# Reading a nanobody interface with a Zn-ribbon motif protein

Target, a Zn-ribbon motif protein (possibly one domain of it): MAKPNKKGPTKTVDICCSKCKTVLFKYRKGGKGALVKCFKERIVKDFTIEPATCPECGGVFARDTLIRGTPAFKIIGGKAIMK

Starting binder, a 125-residue nanobody: QVQLVESGGGVVQTGDSLMLSCTVSGHISNIFMMGWFRQTPRKQREFVAAITRRSGYQIYGNSVKGRFTVSRDNAKNMVYLRMNSLKPEDTAVYFCAVQESPPQNRITPERMDYWGQGTQVTVSS

The site is mostly loops. The target's E50 and P55 to G58 face the binder's CDR2, with help from CDR1, while its F47, T48 and I49 face CDR3. Numbering runs sequentially along each chain, not by an antibody scheme.

Every structure and binding effect described here is a computational prediction, not a measurement. Each design adds mutations to the template, meaning the best design so far, and is compared with it. Mutations are always in the binder.

## 1. R54T+Y57V+I59R

Q: In CDR2, R54 hydrogen-bonds to the target's C20 backbone and rests on E56. Binder Y57 hydrogen-bonds to E50 and covers C57 and G58, while I59 grazes I49. What does R54T+Y57V+I59R do?

A: The design is expected to be a weaker binder, and the template stays. No reliable pose emerges. Valine cannot supply the side-chain hydrogen bond to E50, which may matter, but any of the mutations could be responsible.

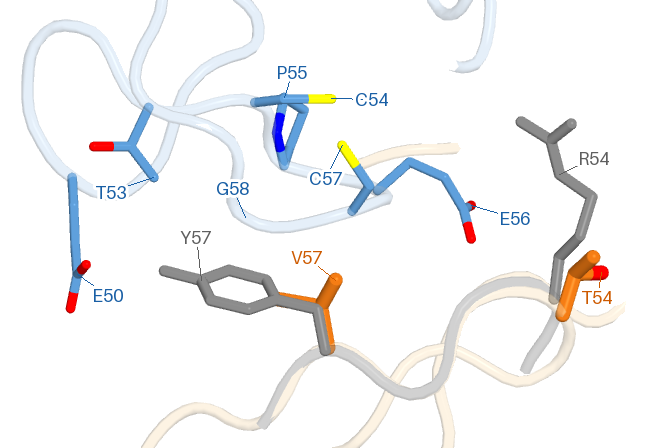
Y57V and R54T laid onto the template's pose near target E50 and C54 to G58, with old side chains gray, new ones orange and target residues blue. Only one of the repeated predictions is pictured each time, with dashes for its possible hydrogen bonds; the text counts only contacts that most of the models share.

## 2. S55T+Q104I

Q: Binder S55 hydrogen-bonds to the target's E56 through backbone and side chain, and lies against E56 and C57. Q104, in CDR3, skims the target from K45 to T48. How does S55T+Q104I compare?

A: By the model, it is less likely to bind, so neither mutation is kept. Its placement is uncertain. Threonine's extra methyl might disturb the fit around E56, but its effect cannot be separated from Q104I.

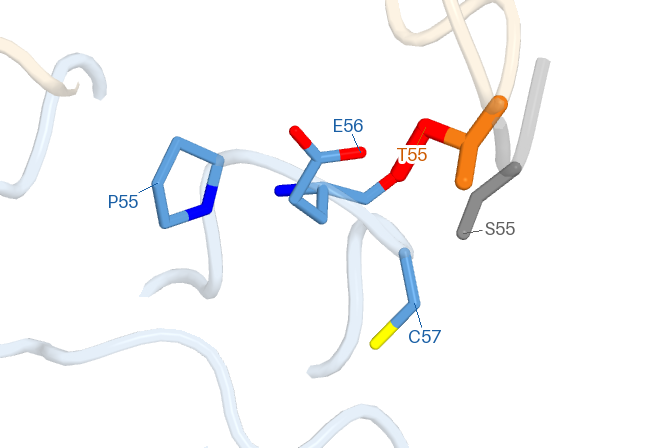
S55T beside target P55, E56 and C57.

## 3. S55H+Y57H+N105K

Q: Binder S55 and Y57 hydrogen-bond to the target's E56 and E50, and N105 makes a backbone-to-backbone hydrogen bond with T48. What follows from S55H+Y57H+N105K?

A: This design is expected to be a stronger binder and becomes the template. Those hydrogen bonds all survive. H55 also reaches the target's C20, K105 lies against D46, and the binder's R54 gains a backbone hydrogen bond to E56. Histidine offers both a flat surface and a hydrogen-bond donor, and lysine suits an acidic neighbor, though no single mutation can take the credit.

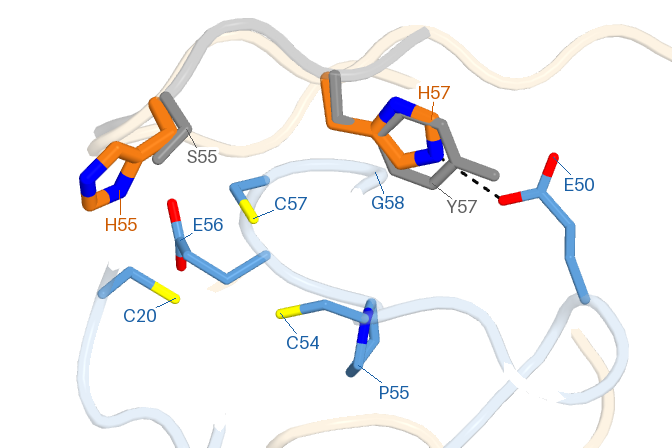
Y57H and S55H with target C20, E50 and C54 to G58.

## 4. I59V

Q: Binder I59 only brushes the target's I49 and E50. What happens with the shorter side chain of I59V?

A: The design is about as likely to bind, by the model, and the template is unchanged. V59 settles against I49, but this small nonpolar contact apparently adds little.

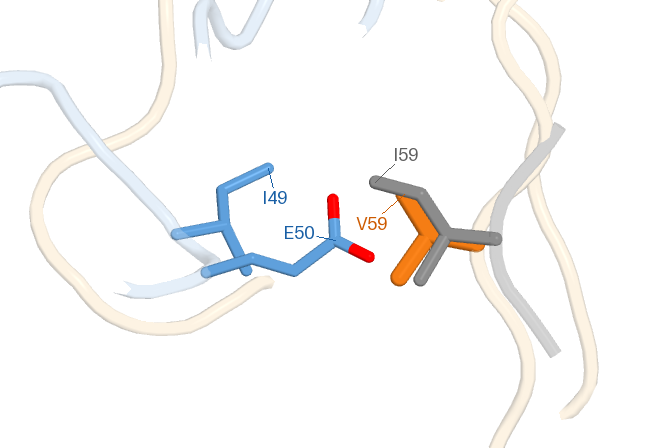
I59V next to target I49 and E50.

## 5. I59L

Q: I59L keeps the size of the residue at the edge of the target's I49 and E50 but moves its branch point. Does that matter?

A: Expected binding is about the same, so I59 stays. L59 leans on E50. Similar aliphatic side chains seem interchangeable here, even when their contacts shift.

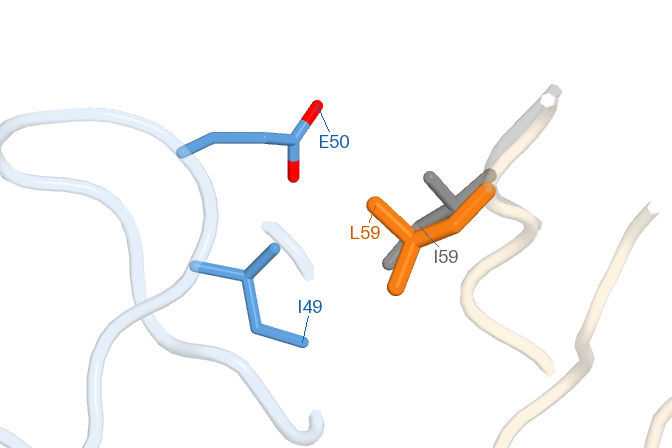
I59L next to target I49 and E50.

## 6. Q104D

Q: In the current template, Q104 rests on the target's F47. What is the effect of Q104D, which adds a negative charge?

A: The model finds it neither more nor less likely to bind, and it is not adopted. D104 only grazes the target's K45 and D46. The binder's P103 gains contact with P55, while K105 loses its backbone bond to T48, so gains and losses may cancel.

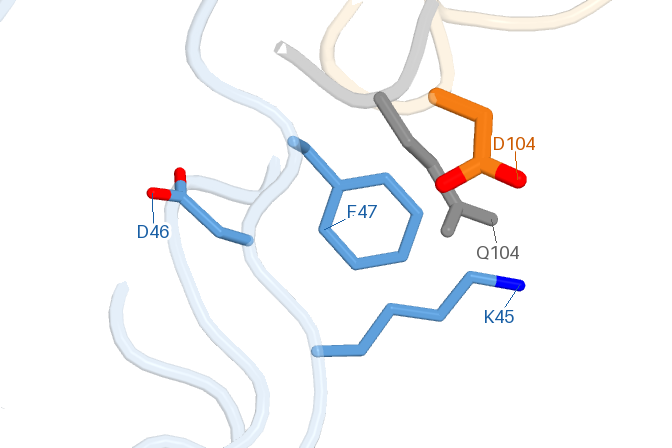
Q104D near target K45, D46 and F47.

## 7. H57T+P103V+K105H

Q: Binder H57 hydrogen-bonds to the target's E50 and covers C57 and G58. P103 sits on I49, and K105 contacts D46 and the T48 backbone. How does H57T+P103V+K105H fare?

A: A much weaker binder is expected, and the template holds. The model cannot place it with confidence. Shortening residue 57, removing a rigid proline and weakening a positive charge are all plausible causes, and this design does not distinguish them.

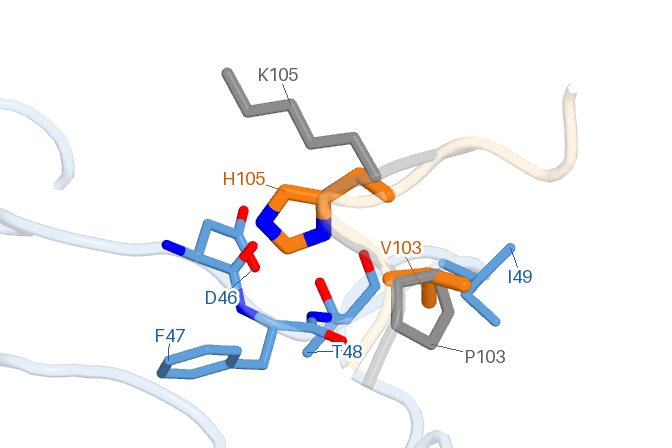
K105H and P103V laid onto the template's pose beside target D46, F47, T48 and I49.

## 8. I59W+P102L

Q: Binder I59 has only slight contact with the target's I49 and E50, and P102 hardly reaches F47. What comes of I59W+P102L?

A: The design is more likely to bind, by the model, and takes over as the template. W59 lies against the target's I49 and P55, L102 presses on F47, and the binder's P103 now also meets P55. Covering more nonpolar surface probably helps, but this comparison alone cannot say which mutation is responsible.

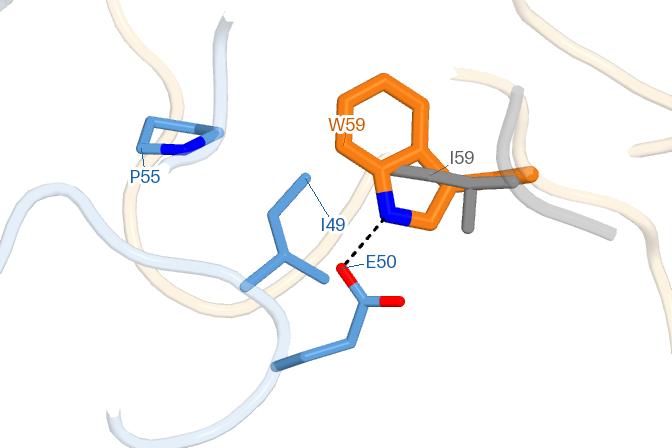
I59W with target I49, E50 and P55.

## 9. F32R+W59F

Q: In CDR1, F32 rests on the target's P55 and E56, while binder W59 covers I49 and P55. What does F32R+W59F do?

A: It is expected to bind more weakly and is set aside. F59 contacts I49, E50 and P55, but R32 leaves P55 and scarcely reaches E56. The binder's T52 loses a hydrogen bond to E56, and R54 loses its packing there and a hydrogen bond to T22. Losing the ring at 32 may loosen this cluster, although W59F could contribute.

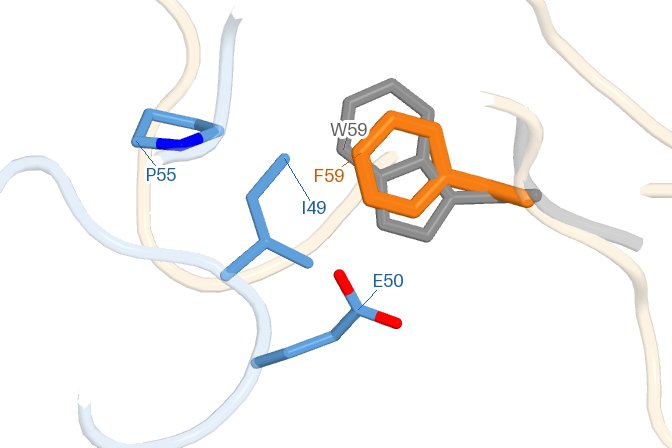
W59F with target I49, E50 and P55.

## 10. K105Y

Q: In this template, K105 lies against the target's D46, forms a salt bridge with it, and makes a backbone bond with T48. What about K105Y?

A: By the model, binding becomes less likely, so K105 remains. Y105 keeps the packing and the backbone bond but cannot form the salt bridge. That suggests the positive charge is useful beside D46.

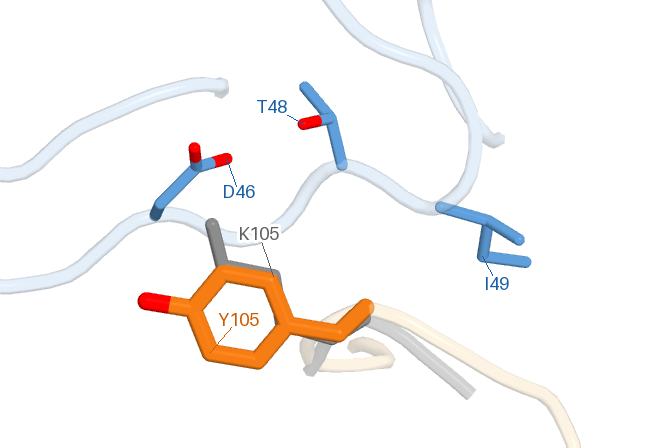
K105Y beside target D46, T48 and I49.

## 11. P103T

Q: Binder P103 sits against the target's I49 and P55. How does P103T, a swap of similar size, compare?

A: This design is far less likely to bind, by the model, and is dropped. It has no dependable pose, and here a lone mutation is responsible. Proline probably both fits the nonpolar patch and holds CDR3 in shape. Loss of that shape could also account for design 7, which carries valine here.

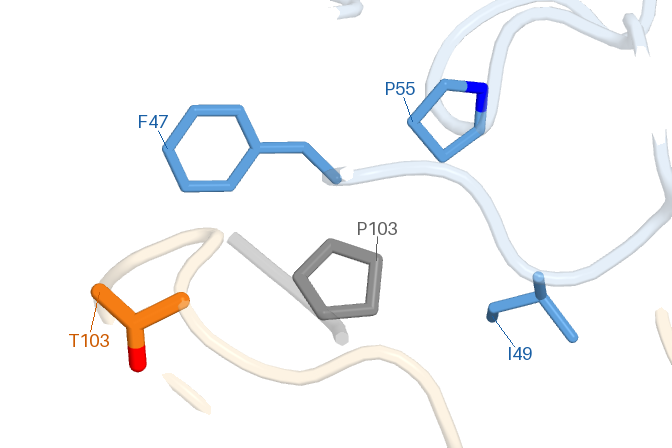
P103T laid onto the template's pose near target F47, I49 and P55.

## 12. F32Y+R54I

Q: Binder F32 contacts the target's P55 and E56. R54 hydrogen-bonds to T22 and engages E56 through packing, a backbone hydrogen bond and a salt bridge. What is the result of F32Y+R54I?

A: The expectation is a much weaker binder, leaving the template in place. No trustworthy complex is predicted. Isoleucine cannot make arginine's polar side-chain contacts, and tyrosine's hydroxyl might crowd the site, so either mutation could be the cause.

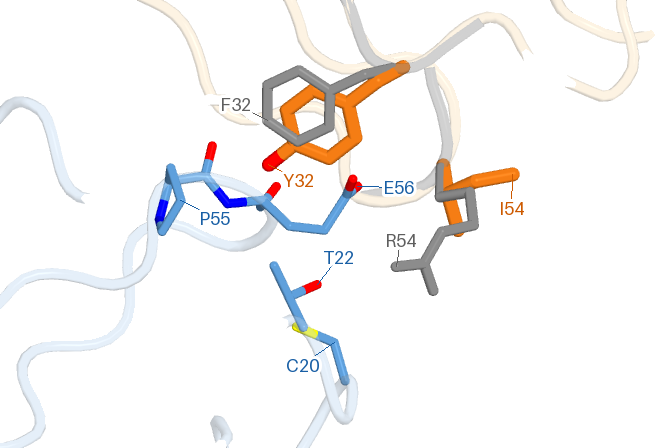
F32Y and R54I laid onto the template's pose near target C20, T22, P55 and E56.

## 13. W59I

Q: Binder W59 covers the target's I49 and P55. What happens when W59I restores the starting residue?

A: The design is expected to be a stronger binder, and it is the new template. I59 merely brushes I49 and E50, and the binder's R54 loses its hydrogen bond to T22, so the contacts do not explain the gain. This design differs from design 3 only by P102L, which points to leucine as the source of the improvement in design 8.

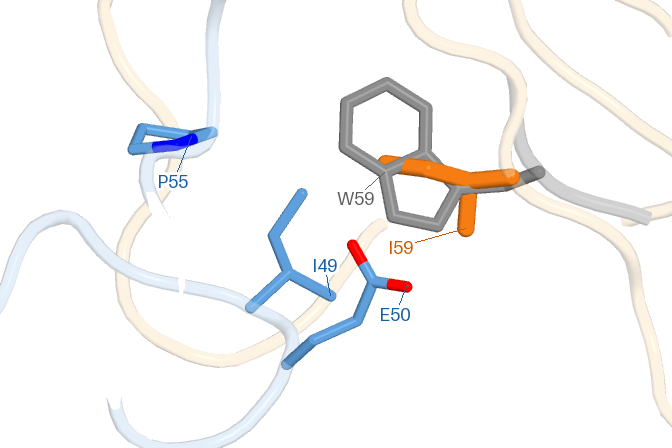
W59I with target I49, E50 and P55.

## 14. L102V

Q: Binder L102 now rests on the target's T22 and F47. How does L102V change things?

A: The model rates it less likely to bind, and L102 is retained. V102 contacts F47 and P55 but not T22, and the binder's P103 loses its contact with P55. The shorter side chain, branched near the backbone, may fill the space less well and shift its neighbor.

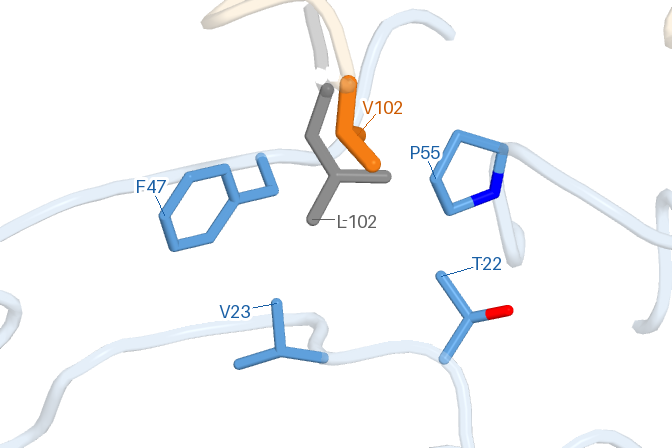
L102V among target T22, V23, F47 and P55.

## 15. I59Y

Q: Binder I59 again lies just at the edge of the target's I49 and E50. What does I59Y bring?

A: A stronger binder is expected, and the design becomes the template. Y59 lies against I49, E50 and P55 and hydrogen-bonds to the P55 backbone. Size alone is an unlikely explanation, since tryptophan does worse than isoleucine in the same background. A ring that fits and also places a hydroxyl on the target's backbone is the likelier reason.

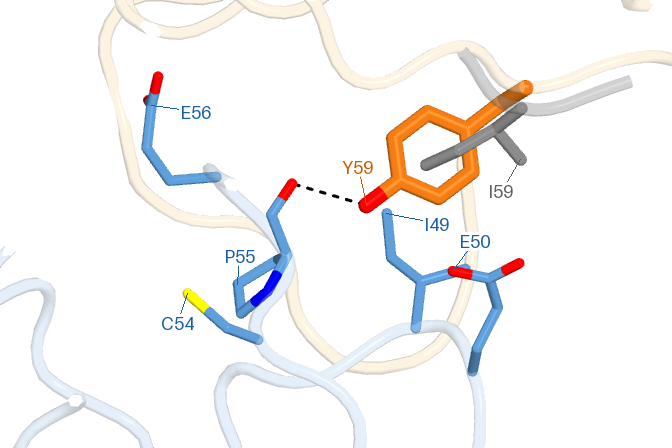
I59Y with target I49, E50, C54, P55 and E56.

## 16. F32Y+R54A

Q: Binder F32 rests on the target's P55 and E56, and R54 lies against E56 and bonds to it through the backbone. How does F32Y+R54A fare?

A: By the model, it is much less likely to bind, and the template stands. Its position on the target is unresolved. Alanine could keep a backbone bond but gives up arginine's reach and charge. As in design 12, F32Y accompanies the loss of R54, so their effects remain entangled.

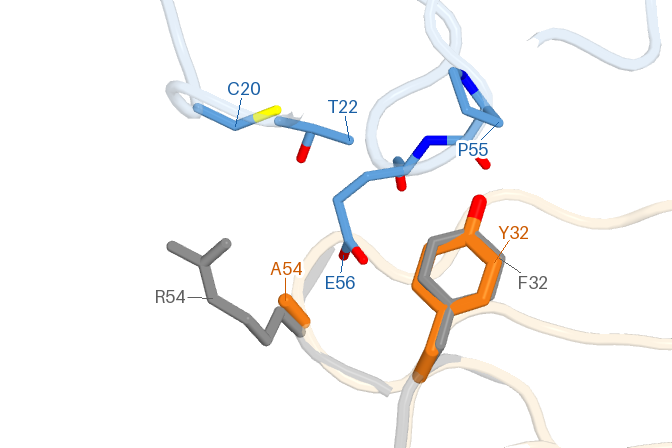
F32Y and R54A laid onto the template's pose near target C20, T22, P55 and E56.

## What the target wants

The best design overall is design 15, carrying S55H+Y57H+I59Y+P102L+N105K. It is expected to be a much stronger binder than the start, although its predicted interface is only moderately confident.

Final sequence: QVQLVESGGGVVQTGDSLMLSCTVSGHISNIFMMGWFRQTPRKQREFVAAITRRHGHQYYGNSVKGRFTVSRDNAKNMVYLRMNSLKPEDTAVYFCAVQESLPQKRITPERMDYWGQGTQVTVSS

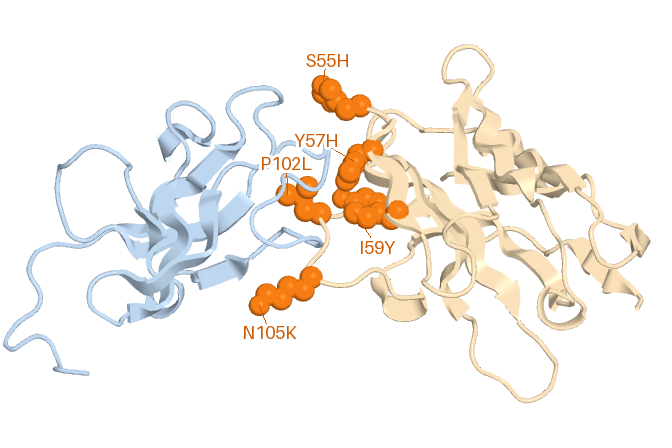
The final complex, with the target pale blue, the binder pale orange and side chains that differ from the start shown as orange spheres.

The predictions favor a binder that surrounds the target's E56 with hydrogen-bonding partners, here T52, R54 and H55, with F32 against P55 and E56. At binder position 57, a ring that can hydrogen-bond to E50, histidine or tyrosine, appears suitable. At 59, tyrosine is preferred, covering I49 and reaching the P55 backbone.

In CDR3, the predictions favor leucine at 102 against the target's F47, proline at 103 against I49 and P55, and lysine at 105 beside D46. The binder's I107 also contacts I49 but is untested, as is T52.

The clearest mutations to avoid are P103T, L102V and K105Y, along with tryptophan at 59. Every design that replaces F32 or R54 is also predicted to be weaker, though always with other mutations present. Swapping isoleucine for valine or leucine at 59, or adding Q104D, offers no predicted gain.